Designing a nanobody against a TipAS antibiotic-recognition domain

The target was the TipAS antibiotic-recognition domain-containing protein of Candidatus Cryosericum odellii.

Target sequence: MDKGETMDTTTMFDAFDEHALEEHRTKYAEEAQRKWGATDAWAESQRKTSAYTKEDWKRIQQEGAEIREGLAALMGRSPSDPDVQAQVKRFHEYMSTNFYACSLEMLSGLGDMYVSDPRFTATYDKVKPGLALFIRDAIKIYCTANGA

Starting nanobody, numbered sequentially along the chain: EVQLLESGGGLVQPGGSLRLSCAASGRTLEDFSMGWFRQAPGKGREFVATIHPIMLITYYGDSVKGRFTISRDNSKNTAYLQMNSLRAEDTAVYYCAALKDMGILGLEEDDYDYWGQGTQVTVSS

The predicted pose of the binder on its target:
């Protein structure tokens, strides 16, 4: 039995998601801060982001918005559609380039967080209703296709 | 609705340290980016620091980078600004601000939705 399968979901919550609205989330948020603060992804993200200028942040935020809007425009298609998958690849590269070496497990956990955390669901669904779920489903397909 | 209250300001000598606190009420801060701004006499409001709620990514104004540290403690619903190596030009009213948009890092005054009343920091020899 691989610890990764059971711990991947818990680790993804611990590493990338703070549970702001629920009691069990308070417990997992404390665990996430301890684990996240000690991971290589945390250290890499802190190092990279501490060097960014205001202009870097504007560019990074613009690209993130373009990816979200591009996925929203493609919601009429299957999450497996090659154009949808190209946007997920762009998102994966965006994370890896700008923040930390984003493993397929980390990316999968981000997708799970978008549907499990109402704050993220609301943020994405404000762009277009159902976007959070669409992105999560597209990420799952991407991760499976690339060896996850 | 969020209400923000800064504390920890005061009089300090050059080279000294202060820690400012920003306590929130009405709602938890766990999905807000938190920022600090300051306004010196006769000047506009200047960006000091920001911290993202989830990734804890920070950004600092050039004039304070390396001397100030922003942090947050969601269990206490509070953000902090640790100010070290204080200089006379750090004298200002310091404002805490909160931003409820997890897709952006709050780099500009106009990005922020909620503001505190401010706390005075005076650095004098």
């Amino acid at each position: 039995m691989d610890k990764g399968e059971t711990m991947d979901t818990t680790t993804m919550f611990d590493a990338f998601d703070e549970h702001a609205l629920e009691e069990h989330r308070t417990k997992y948020a404390e665990e996430a801060q301890r684990k996240w603060g000690a991971t290589d992804a945390w250290a890499e993200s802190q190092r990279k982001t501490s060097a960014y200028t205001k202009e870097d942040w504007k560019r990074i935020q613009q690209e993130g918005a373009e990816i979200r809007e591009g996925l929203a425009a493609l919601m009429g298609r299957s999450p497996s559609d090659p154009d949808v998958q190209a946007q997920v690849k762009r998102f994966h590269e965006y994370m890896s380039t700008n923040f930390y070496a984003c493993s397929l497990e980390m990316l999968s956990g981000l997708g799970d967080m978008y549907v499990s955390d109402p704050r993220f669901t609301a943020t994405y669904d404000k762009v277009k209703p159902g976007l959070a779920l669409f992105i999560r489903d597209a990420i799952k397909i991407y991760c499976t296709a690339n060896g996850a | 609705e969020v209400q923000l209250l800064e504390s920890g300001g005061g009089l300090v000598q050059p080279g000294g340290s202060l820690r400012l606190s920003c306590a929130a009420s009405g709602r938890t801060l766990e999905d807000f980016s938190m920022g600090w701004f300051r306004q010196a006499p006769g000047k506009g409001r200047e960006f000091v620091a920001t911290i993202h709620p989830i990734m804890l990514i920070t950004y600092y104004g050039d004039s304070v980078k390396g001397r100030f540290t922003i942090s947050r403690d969601n269990s206490k619903n509070t953000a902090y600004l640790q100010m070290n190596s204080l200089r006379a030009e750090d004298t200002a009213v310091y404002y805490c601000a909160a931003l409820k948009d997890m897709g952006i890092l709050g780099l500009e005054e106009d990005d922020y939705d909620y503001w505190g009343q401010g706390t005075q920091v005076t650095v004098s020899s």

All structures and outcomes here were predicted rather than measured, and real binding may differ.

The first mutant carried I57S in the binder's CDR2, where isoleucine had packed against target T49 and W57. By the score it was level with the parent sequence, the best design so far, which was retained. Serine still touched W57 but not T49, and the pose shifted, suggesting that a large hydrophobic side chain was not essential here.

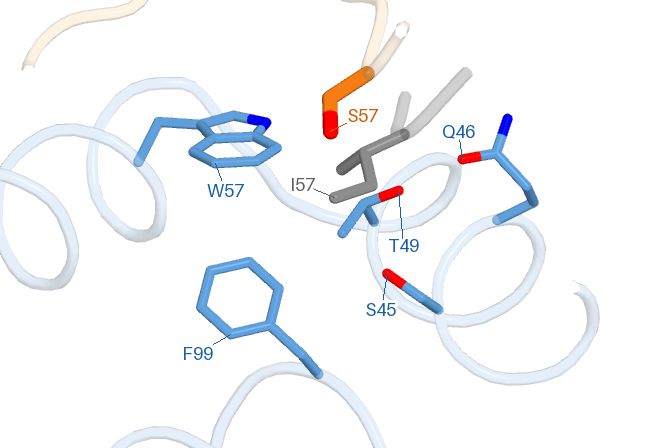
I57S near target T49, W57 and F99, with the old side chain in gray, the new one in orange and target residues in blue. The close-ups each come from a single predicted structure, whose polar contacts are dashed; a bond that most other predictions lack is treated as absent in the text.

The next mutant combined T28I in CDR1, M55K in CDR2 and I104V in CDR3. T28 had made no steady contact, M55 had grazed target W42, S45 and Q46, and I104 had rested on target Q61. It was far inferior by the score and could not be placed confidently on the target. A lysine charge among aromatic residues may have been costly, but no single change could be blamed.

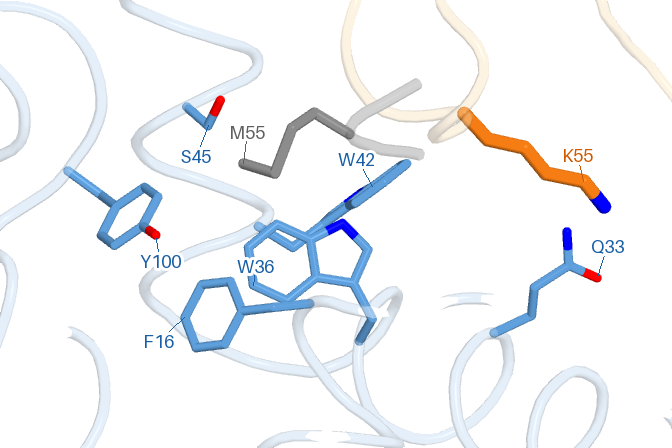
M55K, overlaid on the parent pose, near target W36, W42 and Y100.

I57M put a flexible methionine in place of the branched isoleucine lying against target T49 and W57. The score was essentially unchanged, and isoleucine stayed. Methionine reached the same residues from a shifted pose, again pointing to a tolerant position.

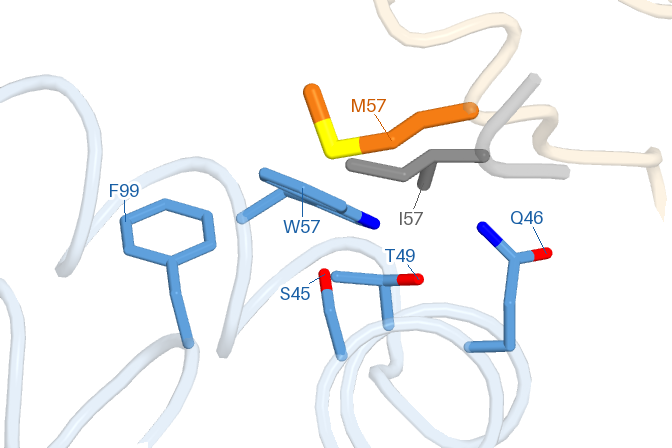
I57M beside target T49, W57 and F99.

D31N, I57V and L107Y altered all three binding loops. D31 had contacted target R119, I57 target T49 and W57, and L107 target K54 and W57. This mutant scored as far inferior and was discarded. With no reliable pose, contacts offered no explanation, although lost charge near R119 or added bulk at binder position 107 could have contributed.

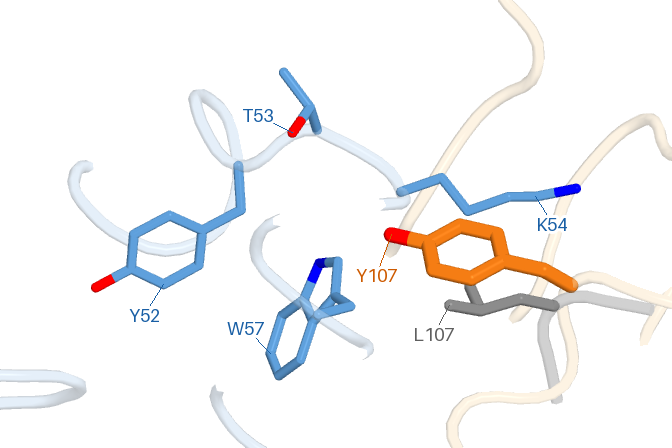
L107Y, overlaid on the parent pose, near target K54 and W57.

Y59K replaced a CDR2 tyrosine that had packed against target T53, K54 and W57 and hydrogen-bonded to the K54 backbone. This change alone made the design far inferior by the score, and no dependable complex was predicted. Lysine probably could not replace the broad packing surface of the ring, and it would bring positive charge close to target K54.

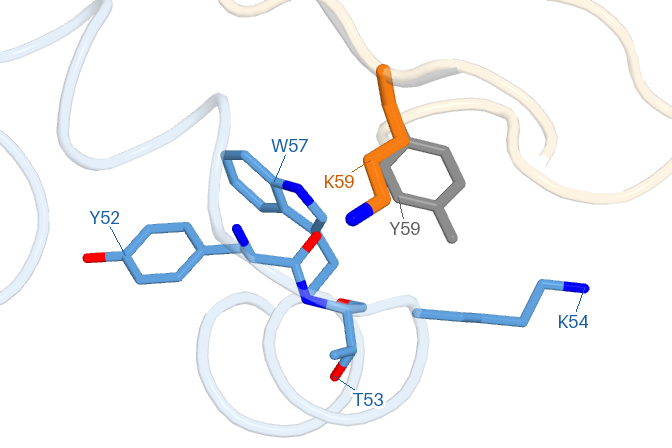
Y59K, overlaid on the parent pose, near target T53, K54 and W57.

I54V in CDR2 was paired with G103F in CDR3. I54 had lain against target R119 and F120, while G103 had only brushed target R68. The mutant was superior by the score and became the parent sequence. In a shifted pose, V54 kept the F120 contact, and F103 packed against target R68, T123 and Y124. Filling space that glycine left empty was a plausible benefit, though neither change was tested alone.

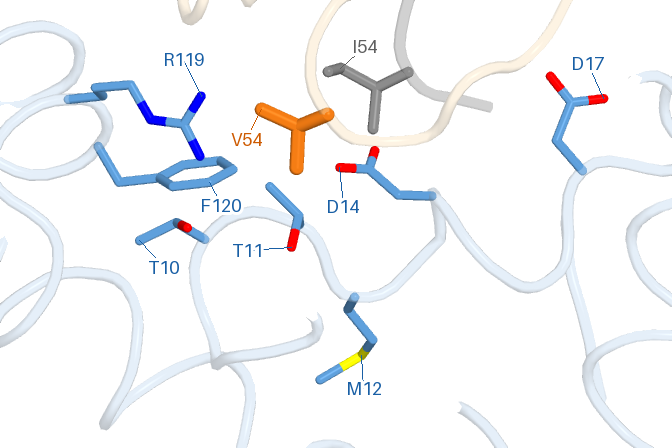
I54V near target R119 and F120.

I57V shortened the binder residue touching target T49 and W57, while F103W enlarged the ring against target R68, T123 and Y124. The pair was inferior by the score and was dropped. Both positions kept their partners as the pose moved. Since position 57 had tolerated other side chains, an oversized tryptophan was the likelier, but unproven, cause.

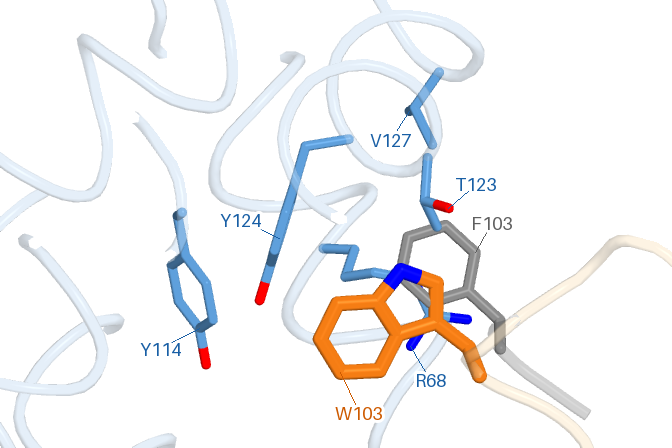
F103W among target R68, T123 and Y124.

H52E introduced an acid at a CDR2 position with no steady target contact. It proved superior by the score and was carried forward. E52 made no steady contact either, but the pose shifted: the binder's M55 gained a backbone hydrogen bond to target W42, M102 met target T123, and F103 met target F120. The benefit therefore seemed indirect, perhaps arising from loop shape or overall charge.

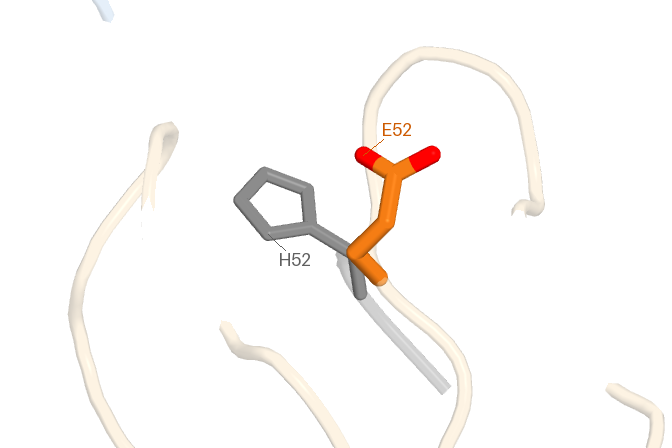
H52E, with no target residue close enough to be drawn.

L105F changed a CDR3 leucine that had packed against target W57 and hydrogen-bonded through its backbone to target Q61. The result was comparable by the score, so leucine remained. Phenylalanine kept both interactions and added packing against Q61. Elsewhere, binder D101 gained a salt bridge to target K126 while M55 lost its bond to target W42, so gains and losses may have cancelled.

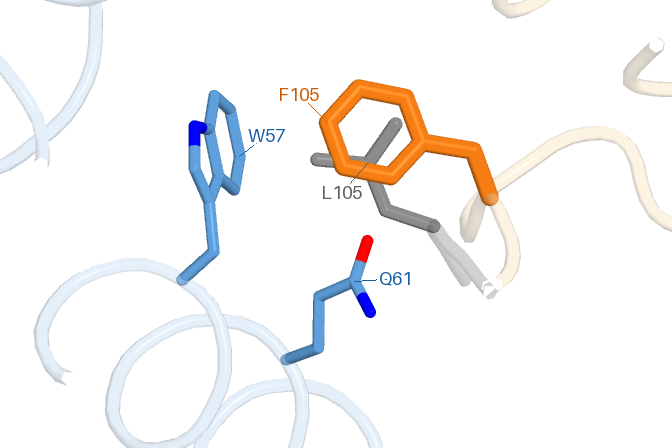
L105F beside target W57 and Q61.

D31F, D101E and I104Y came together. D31 had contacted target R119, D101 in CDR3 had skimmed target T123 and K126, and I104 had contacted target Q61. By the score, the mutant was far inferior. F31 and Y104 kept their partners and E101 formed a salt bridge with K126, but the pose shifted, and binder E30 and M55 lost backbone hydrogen bonds to target R119 and W42, respectively. The larger rings may have pushed the loops out of position.

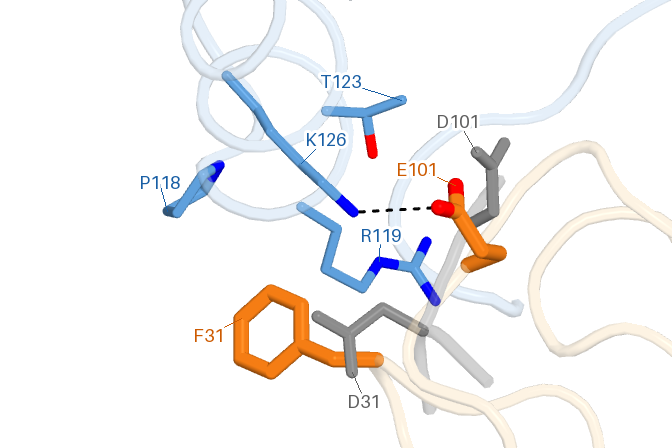
D31F and D101E near target R119, T123 and K126.

K100E and M102I both lay in CDR3, where the K100 backbone had hydrogen-bonded to target K126 and M102 had packed against target R119, F120 and T123. The mutant scored on a par with the parent sequence and was not adopted. I102 kept the same partners, suggesting that another hydrophobic side chain could serve. E100 only grazed K126, despite their opposite charges.

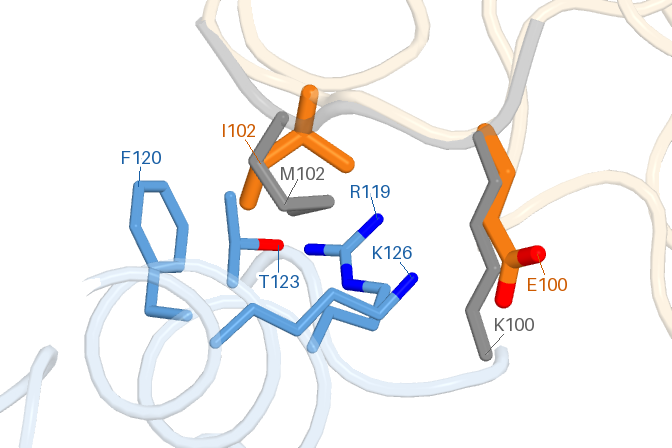
M102I and K100E near target R119, F120, T123 and K126.

D31I, M55F and L105I followed. D31 had touched target R119, and L105 target W57 and Q61. M55 had nestled against target W42, S45 and Y100, with a backbone bond to W42. The combination was far inferior by the score. I31 and I105 preserved their contacts, whereas F55 turned to target W36 and F120, with a backbone bond to Q46, and binder F103 lost F120. A rigid ring may have fitted methionine's site poorly, although that change was not isolated.

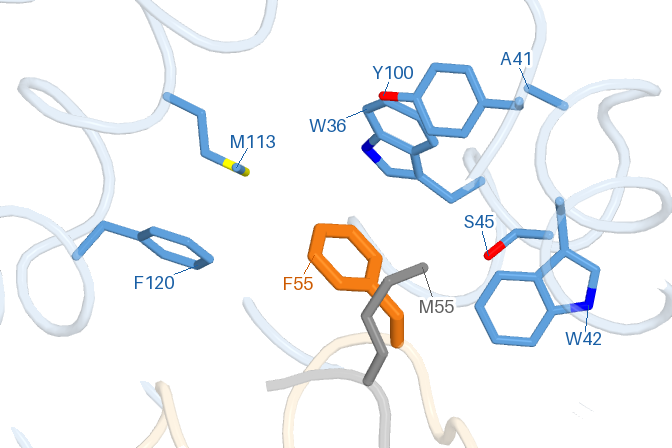
M55F among target W36, W42, Y100 and F120.

F103L exchanged the ring lying against target R68, F120, T123 and Y124 for a smaller aliphatic group. The two designs were about equal by the score, and the parent sequence stood. Leucine reached all the same residues in a shifted pose, implying that this site needed hydrophobic filling more than aromaticity.

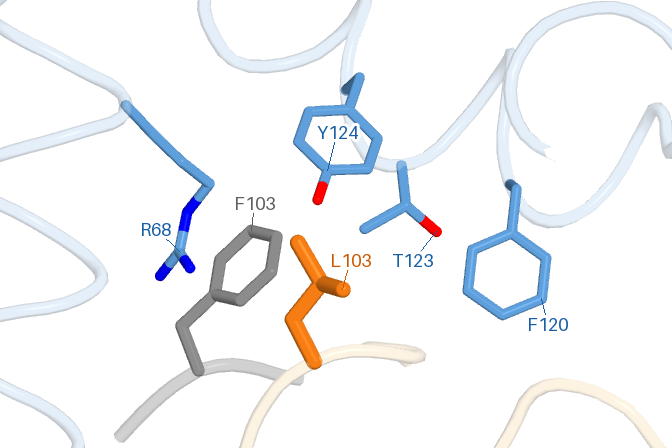
F103L among target R68, F120, T123 and Y124.

F103L was then combined with K100E, changing both the residue in that hydrophobic site and the one whose backbone bonded to target K126. The score again hardly moved, and neither change was kept. L103 retained the packing and E100 the hydrogen bond, consistent with a backbone interaction that did not require lysine.

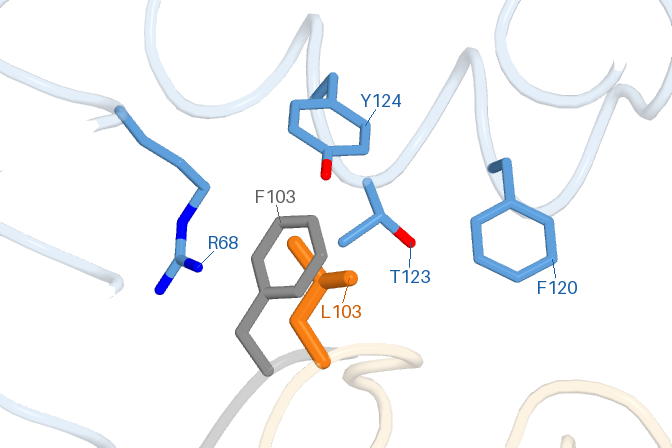
F103L in the double mutant, near target R68, F120, T123 and Y124.

Another mutant carried Y59Q, D101G and I104V. Y59 had lain across target T53, K54 and W57, D101 had lightly touched target T123 and K126, and I104 had met target Q61. It was far inferior by the score and adopted a different pose. Q59 hydrogen-bonded to target W57 and the S50 backbone, G101 had no steady contact, and V104 touched W57 and Q61. The new polar bonds may have been a poor exchange for tyrosine's packing, though the other changes could also have mattered.

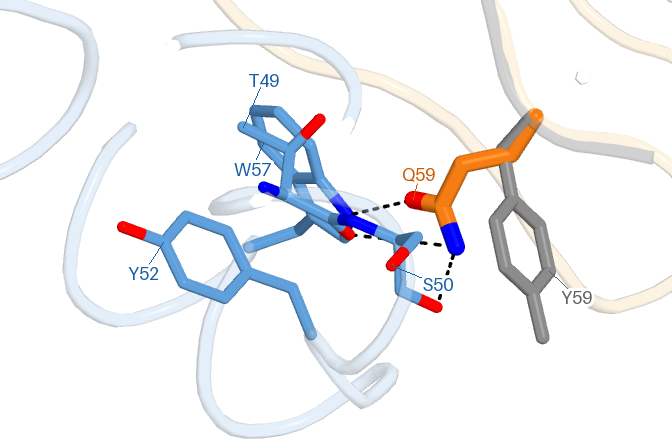
Y59Q near target S50 and W57, with the old binder overlaid on the new pose.

V54A, D101S and F103L each made a side chain smaller. V54 had packed against target F120, D101 had brushed target T123 and K126, and F103 had contacted target R68, F120, T123 and Y124. Superior by the score, this mutant became the parent sequence. A54 and S101 made only glancing contacts, L103 kept its partners, and binder M102 traded packing against T123 for a backbone hydrogen bond to it. Because F103L alone had been neutral, the gain probably involved one or both of the other changes, perhaps by letting CDR3 settle.

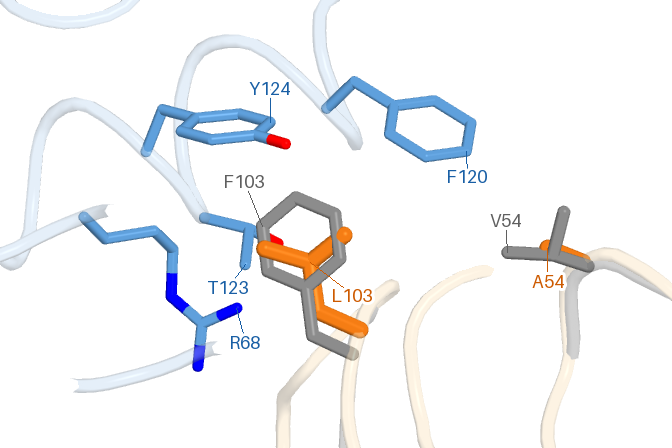
F103L and V54A near target R68, F120, T123 and Y124.

L56E, Y59D and L105K introduced charges. L56 in CDR2 had grazed target Q46, Y59 had covered target T53, K54 and W57, and L105 had engaged target W57 and Q61. The mutant was far inferior by the score, and its placement was uncertain. Replacing the groups that packed around W57 with charged ones probably disfavored burial of that surface.

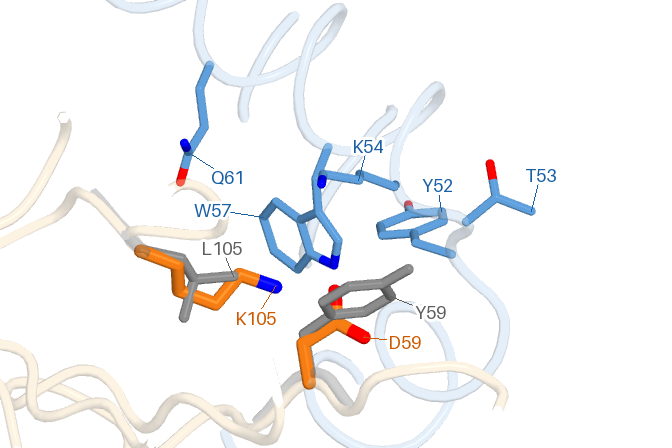
Y59D and L105K, overlaid on the parent pose, near target K54, W57 and Q61.

Y59W enlarged the ring against target T53, K54 and W57, while L107S removed a leucine now touching target W57 and K58. The score rated this mutant far inferior. In a shifted pose, W59 still packed against K54 and W57 but bonded to the backbone of target Y52 instead of K54. S107 only skimmed K54, and binder I57 lost target W57 and F99. Either change could have loosened the packing around W57.

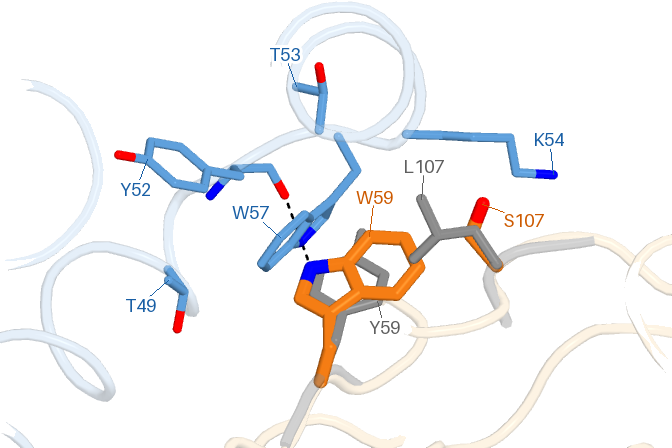
Y59W and L107S near target Y52, K54 and W57, with the old binder overlaid on the new pose.

The best design thus carried H52E, I54A, D101S and G103L relative to the start. It was far superior to the starting nanobody by the score, and its interface was predicted with confidence.

Final sequence: EVQLLESGGGLVQPGGSLRLSCAASGRTLEDFSMGWFRQAPGKGREFVATIEPAMLITYYGDSVKGRFTISRDNSKNTAYLQMNSLRAEDTAVYYCAALKSMLILGLEEDDYDYWGQGTQVTVSS

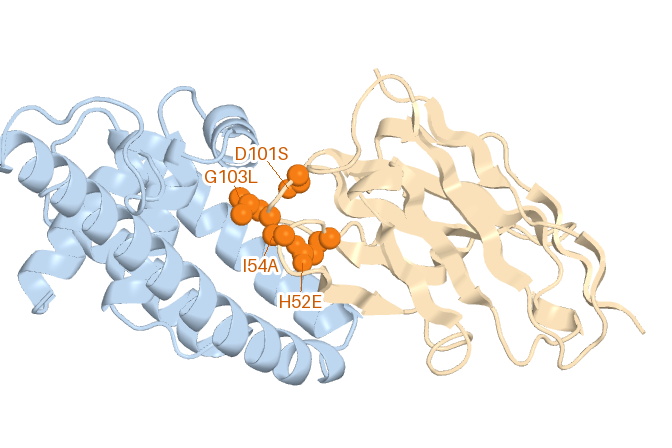
The final complex, with the target in pale blue, the binder in pale orange and side chains that differ from the start as orange spheres.

Overall, the predictions favored a binder that surrounded target W57 with I57, Y59, L105 and L107. Tyrosine was preferred at 59, supplying both ring packing and a hydrogen bond, whereas 57 tolerated serine or methionine and 105 tolerated phenylalanine. Nearby, binder I104 rested on target Q61, and E108 formed salt bridges with target K54 and K58. The flexible M55 lay against target W42, S45 and Y100.

Around target F120, the predictions favored hydrophobic CDR3 residues: methionine or isoleucine at 102, and leucine or phenylalanine at 103. These were accompanied by glutamate at 52 and small residues at 54 and 101, while binder E30 and D31 engaged target R119. The clearest thing to avoid was replacing Y59. On the weaker evidence of combined changes, the predictions also disfavored tryptophan at 103, lysine or phenylalanine at 55, lysine at 105, and substitutions of D31, I104 or L107.